Designing a minibinder against a Nocardia ferredoxin

A tryptophan on one of the target's helices is the landmark of this site, its broad indole ring sitting near an isoleucine, prolines and a few charged residues. The target is a ferredoxin from Nocardia, or possibly one domain of it, and the binder is a 93-residue miniprotein that faces it mainly with beta strands. All structures and binding outcomes here are computed predictions, not assay results.

Target sequence: MYWDPLPTVRASASLRNVGWDDGRLLDPPDTYLRGMWENRDWRNVPGPFYGAQTDTCWAGRPIAPDHIVYEDGYGGELVFRQPQNARQTQRVLSAAWTDPFMAYACDGGDHWNLELIRTWWAERASLRVWIDAVDSKWSISEDPVTRDAAKGLRDFRSYLDNGLQTYLREYGFWLENHRPALPEETLPDLGD

Starting binder: MRRVEIDIEFDLDDELKLLKFPDNINVTVVKLPEDNILVIPIARPGGHAIVIIDGDDITVTKKGDIESVEVDVEREGDVLRIKLKLEIRDRRR

Modelled complex:
């Protein structure tokens, strides 16, 4: 069932005691979530969050390892697993806060629709080819940060095969209906 | 060459600590869930570094205008005291 992270994002600067480690408040989201949709890398998984030419130079993934991977060109961050609870949202926000270019965004819901999700899903084989190629290089690096980045890509590949389609169908329903699907409701097909 | 000294106290019972310093230097301390490994991303406009503390082994990776990171770690019970000394290249040339 789809869980909307935006209420947690809006609360992140206002509620000192909302589940943040050590009670730390993040800065107001609009001061560091300034990424632009047109700068989005296509490999970001559809959903509220995306990276748009970020450059933490490999600092983002250690903060949110279940959610962030790197592309192999300039090292931009990709959101590969959207947060599905407040704690996960906190991790993604913390990674975004660390980006000195402030180039993460959380306005994916203003841009995604079911047709765009289907178009993205149709490219999953190309995405897998890219993942496999980069994993083969990064897994044998002598740099442990690079080897960990490779593990992130393997996690992305695993998610492509196990769970991502369900998430995207739930998100597509949510975008069209502005509510989560009930258990008995049919989720939209993404195609093959 | 600009020198910045950062003092961090990290409670080993925590998983994450976010720190902001002057000149938009963002430092995060992350404890990996498996055991005693700390990862400390340091990010600023123009450069970044990652410090990995694995027991006695300290690894530093850096890019951009961060020329060096010196790391000193002392443990007092459940708290680590981490001192970072950064050397940051003055702009371009």

Each design mutates the parent sequence, meaning the best binder so far, and is compared with it. Mutated positions always belong to the binder.

The first design changes K to N at position 17 and L to E at position 18, both on strand 2. K17 only grazes target D22, while L18 rests on target S94 and W97, the landmark tryptophan. The interaction is predicted to lose strength against the parent. No reliable pose emerges, but a carboxylate is plausibly a poor substitute for leucine beside an indole.

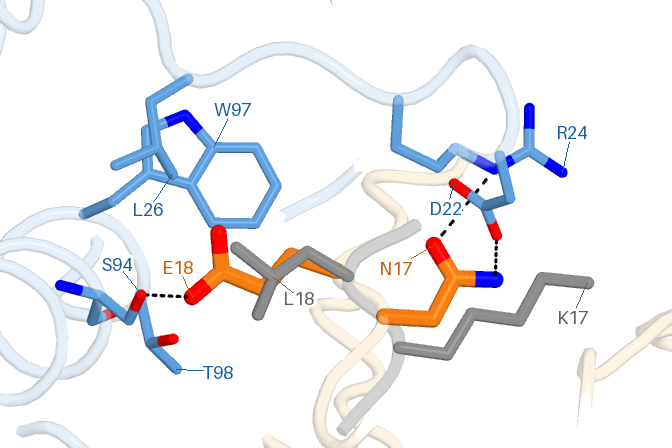
Positions 17 (K to N) and 18 (L to E) near target D22, S94 and W97, with old side chains gray, new ones orange and target residues blue. Here and below, any dashes link polar atoms that lie close in one sampled model; the description keeps to bonds found in a majority of the models.

Next come N to L at position 26, on strand 3, and R to Y at position 44, on strand 4. N26 lies against target W97 and hydrogen bonds to its backbone, and R44 brushes target P100. Modeling suggests that the binder loses affinity. Its placement is uncertain, though leucine's side chain cannot supply that hydrogen bond.

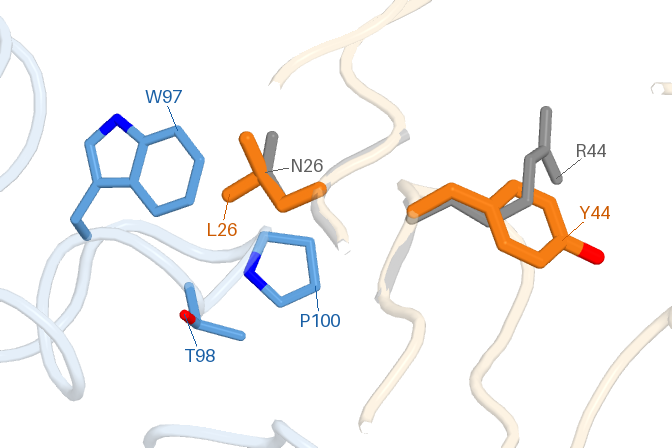
N to L at 26 and R to Y at 44, overlaid on the parent's pose by target W97 and P100.

Another design pairs N to L at position 24 with H to M at position 48. N24 has no lasting target contact, and H48, on strand 5, leans on target T56 and C57. Predicted recognition is poorer than in the parent. Without a dependable pose, the cause stays open.

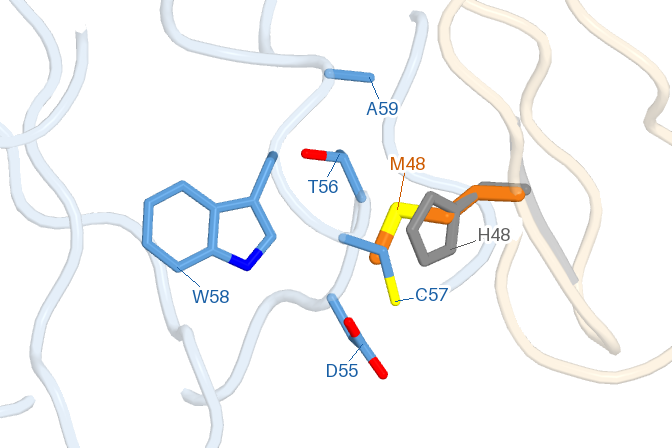
H to M at 48, overlaid on the parent's pose by target T56 and C57.

Now take E to R at position 15 and L to R at position 16. E15, in a loop, forms a salt bridge with target R91, and L16 packs against target I63 and R91. The computed interaction is weaker. The model cannot place this variant with confidence, but repulsion from R91 is a reasonable guess.

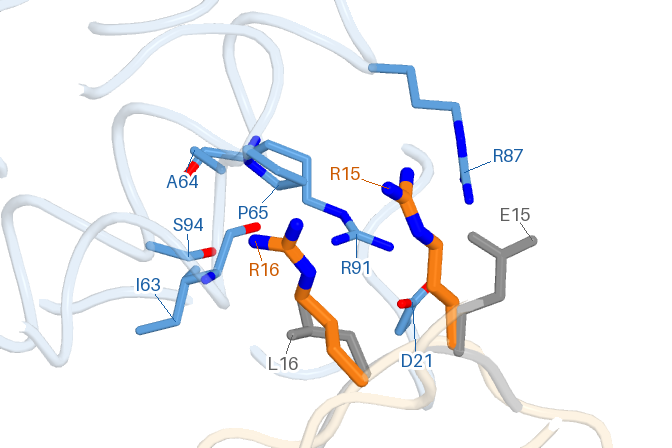
E to R at 15 and L to R at 16, overlaid on the parent's pose by target I63, R87 and R91.

The following design has E to D at position 15, the partner of target R91, and P to F at position 45, a loop residue skimming target P100. Modeling suggests that affinity is roughly retained, and the parent stays. D15 bridges to target R87 and R91, while F45 still hardly reaches P100. A shorter acid apparently serves here too.

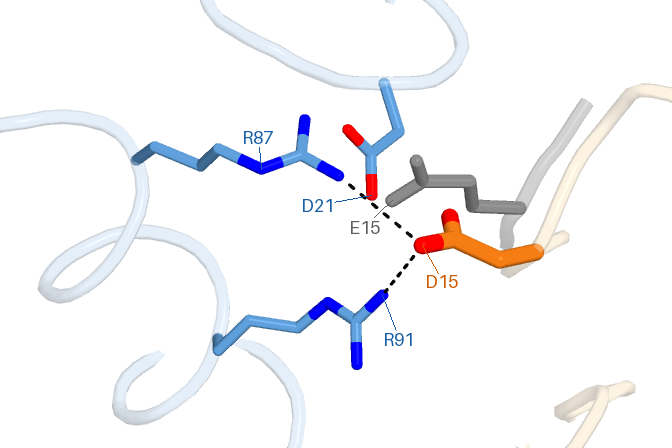
E to D at 15, with target R87 and R91.

E to R at position 15 is then combined with N to Q at position 26, altering the residues that bond to target R91 and the W97 backbone. Recognition is predicted to be poorer, with no trustworthy pose. Both designs with R15 fall behind, consistent with a preference for acid there, although glutamine may contribute.

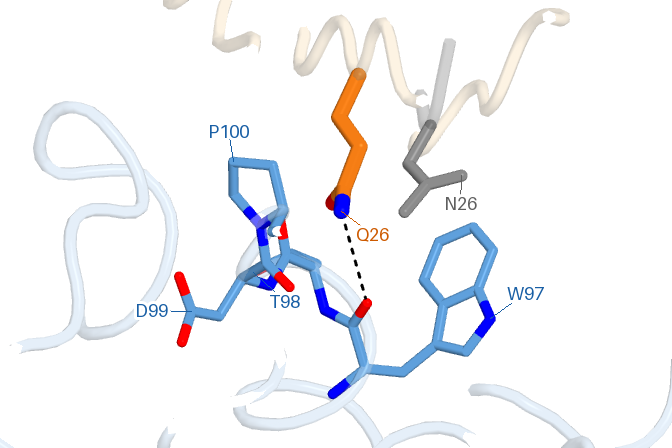
N to Q at 26, with target W97 and T98.

The next mutations are K to E at position 20 and I to F at position 52. K20, on strand 2, lies on target W97 and pairs with target D27, while I52, on strand 5, touches target V145. The modeled interaction loses strength. The pose is unresolved, so either an acid facing D27 or a crowded phenylalanine could be responsible.

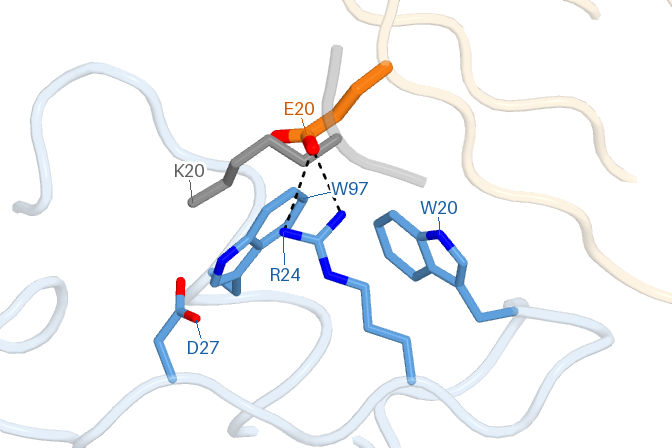
K to E at 20, with target D27 and W97.

Then come N to R at position 26, the contact with target W97, and H to S at position 48, the contact with target T56 and C57. Modeling suggests that the binder gains affinity, and this becomes the parent. R26 keeps the backbone hydrogen bond and the packing on W97, while S48 touches just C57. Arginine may cover the ring better, or serine may fit the loop more easily, but their effects cannot be separated.

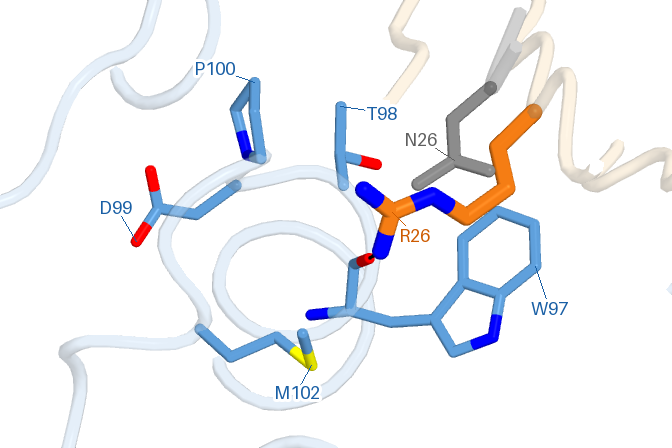
N to R at 26, with target W97 and T98.

On this parent, R to L at position 26 accompanies I to N at position 52. R26 bonds to target W97, and I52 now only skims target V145. Predicted recognition is poorer. L26 still packs on W97 but without the hydrogen bond, and N52 finds no stable partner. The binder shifts, bringing I42 onto target T98 but losing its links from E15 to target R91, T28 to T98 and V30 to I63. Greasy contact alone seems insufficient at 26.

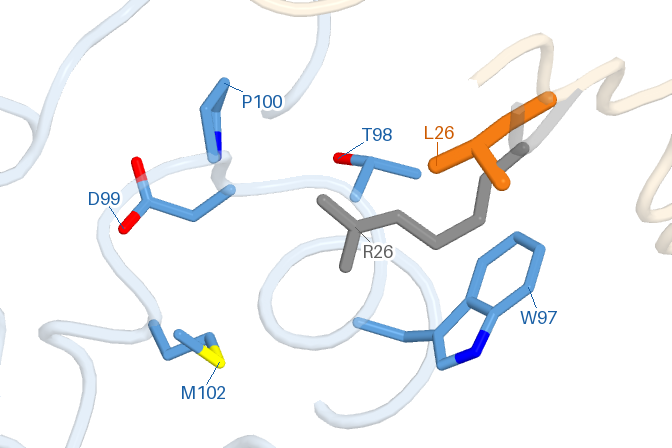
R to L at 26, with target W97 and T98.

The next design makes V to F at position 30 and L to W at position 32. V30, on strand 3, sits against target P62 and I63, and loop residue L32 grazes P62. The interaction is predicted to lose much of its strength. No convincing pose remains, perhaps because the aromatic rings are too bulky for this patch.

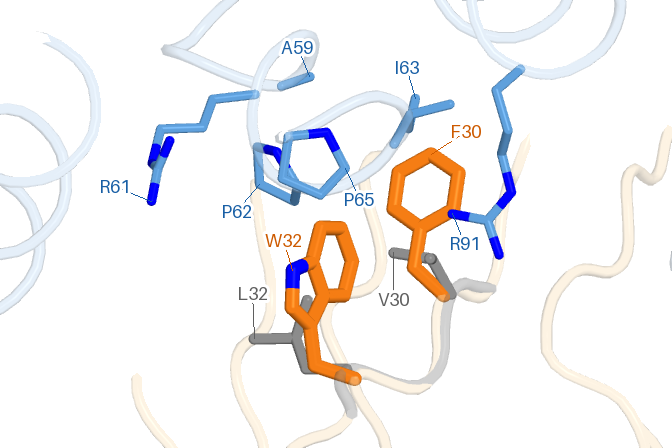
V to F at 30 and L to W at 32, overlaid on the parent's pose by target P62 and I63.

Consider T to A at position 28 with P to R at position 45. T28, on strand 3, packs on target I63 and hydrogen bonds to target T98, while P45 has no consistent contact. Modeling suggests a gain in affinity, so both mutations carry forward. A28 keeps I63 without the hydrogen bond, and R45 just reaches target D55. The binder repositions: K17 meets target D21, L38 and I40 replace V30 and V39 on target P62, and P41 leaves target A59. The benefit may come from this reseating more than from either side chain's own contacts.

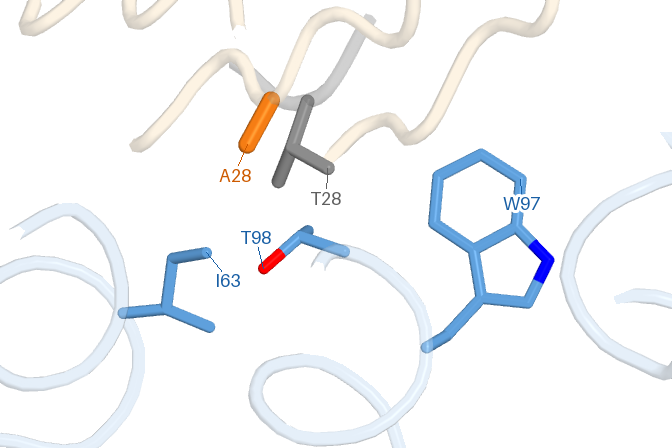
T to A at 28, with target I63 and T98.

R to F at position 26 follows, together with I to L at position 40. R26 holds target W97, and I40, on strand 4, covers target A59 and P62. Computed recognition is far poorer, and the pose is uncertain. Phenylalanine, like leucine, lacks a side-chain hydrogen bond donor, though reshaping position 40 could also hurt.

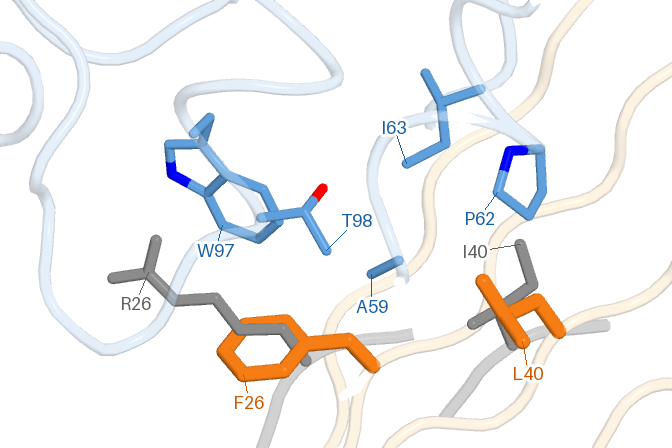
R to F at 26 and I to L at 40, with target A59, P62 and W97.

Next are K to P at position 17 and S to R at position 48. K17 rests on target D21, and S48 now hydrogen bonds to the backbone of target C57. The predicted interaction weakens sharply, with no credible pose. Proline probably disturbs strand 2, and arginine may not fit where serine does.

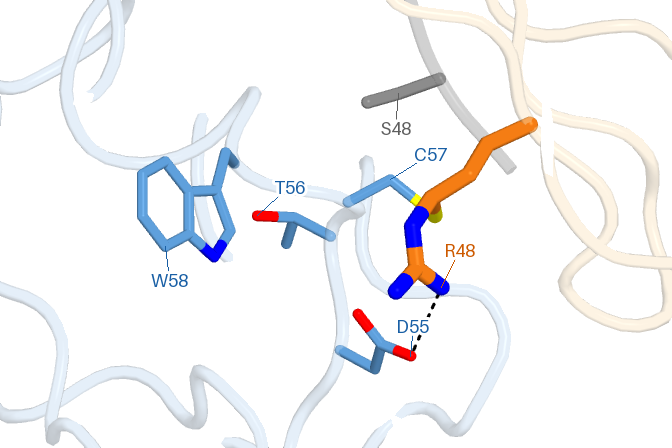
S to R at 48, with target T56 and C57.

Another design joins L to E at position 18, which packs on target S94 and W97, with R to Q at position 45, which brushes target D55. Modeling suggests a large loss of affinity. E18 keeps its neighbors, adds target L26 and hydrogen bonds to S94, while Q45 makes no regular contact. The likely cost is stripping water from a charge in a nonpolar spot, which would fit both E18 designs.

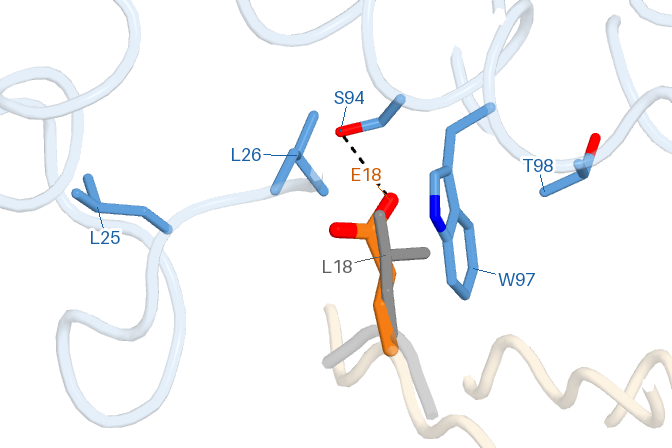
L to E at 18, with target L26, S94 and W97.

Now R to N at position 26 restores the original residue by target W97, alongside V in place of I at position 42, a strand 4 residue spanning target A59, T98 and P100. Predicted recognition is poorer than in the parent. N26 touches W97 without the hydrogen bond, and V42 keeps only P100. Both shorter side chains seem to lack reach in this pose.

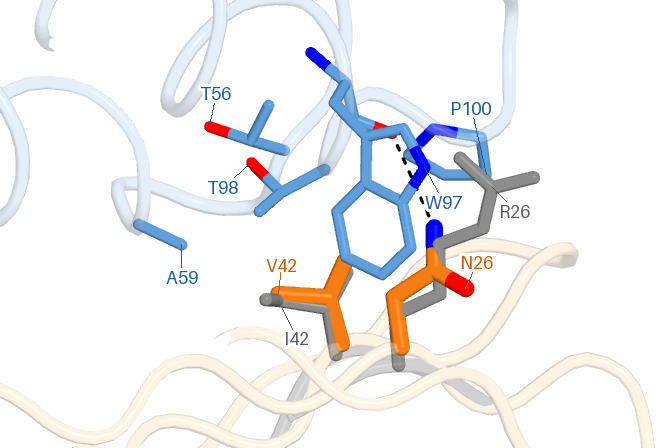
R to N at 26 and I to V at 42, with target A59, W97, T98 and P100.

The next pair is P to V at position 41 and T to S at position 61. P41, on strand 4, is currently out of steady contact, and T61, on strand 6, touches target V145. The interaction is predicted to gain a great deal of strength, making this the parent. V41 packs on target A59 and P62, and S61 keeps V145 while hydrogen bonding to target D143. Binder V39 and A43 regain target P62 and P100, and R26 reaches T98, as L38 and I40 leave P62 and I42 leaves A59. Valine may regularize a strand that proline disrupts, though serine could share the credit.

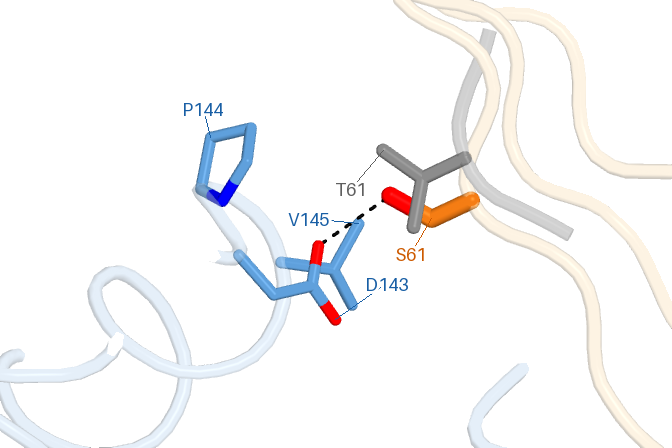
T to S at 61, with target D143, P144 and V145.

Then V to I at position 39 comes with R to Q at position 45. V39 packs on target P62, and R45 now lies on target P100 and hydrogen bonds to its backbone. Modeling suggests that affinity is about unchanged, so the parent stays. I39 and Q45 preserve those contacts, with Q45 also touching target F101, so the charge at 45 appears dispensable.

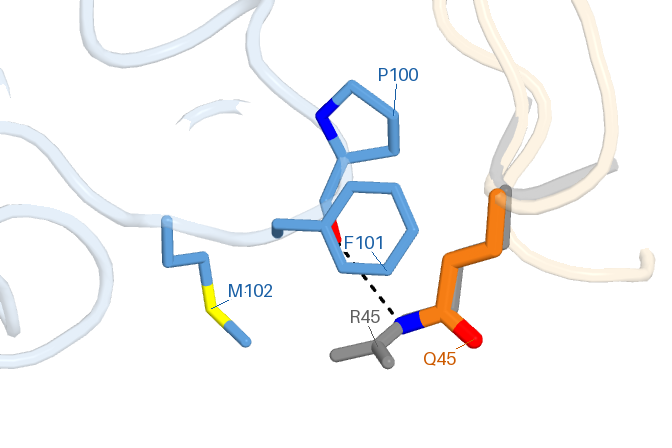
R to Q at 45, with target P100 and F101.

The best design overall carries R26, A28, V41, R45, S48 and S61. It is predicted to bind far better than the start, with a confidently modeled interface.

Final binder: MRRVEIDIEFDLDDELKLLKFPDNIRVAVVKLPEDNILVIVIARRGGSAIVIIDGDDITVSKKGDIESVEVDVEREGDVLRIKLKLEIRDRRR

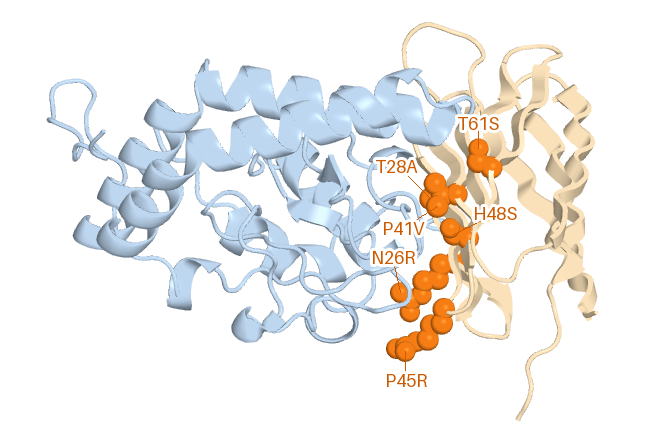
The final complex, with the target pale blue, the binder pale orange and side chains that differ from the start as orange spheres.

Since the mutations come in pairs, preferences at single positions are inferences. The predictions favor surrounding target W97 with leucine at binder position 18, lysine at 20 and an arginine at 26 that also bonds to its backbone. Target A59, P62 and I63 suit modest aliphatic side chains, supplied by binder L16, A28, V30, V41 and valine or isoleucine at 39. Around the edges, the models favor an acid at 15 for target R87 and R91, serines at 48 and 61 for the target C57 backbone and D143, and arginine or glutamine at 45 for the P100 backbone.

The predictions argue against arginine at 15 or 16, acids at 18 or 20, purely hydrophobic residues at 26, large aromatics at 30 and 32, long side chains at 48, and proline within the contacting strands.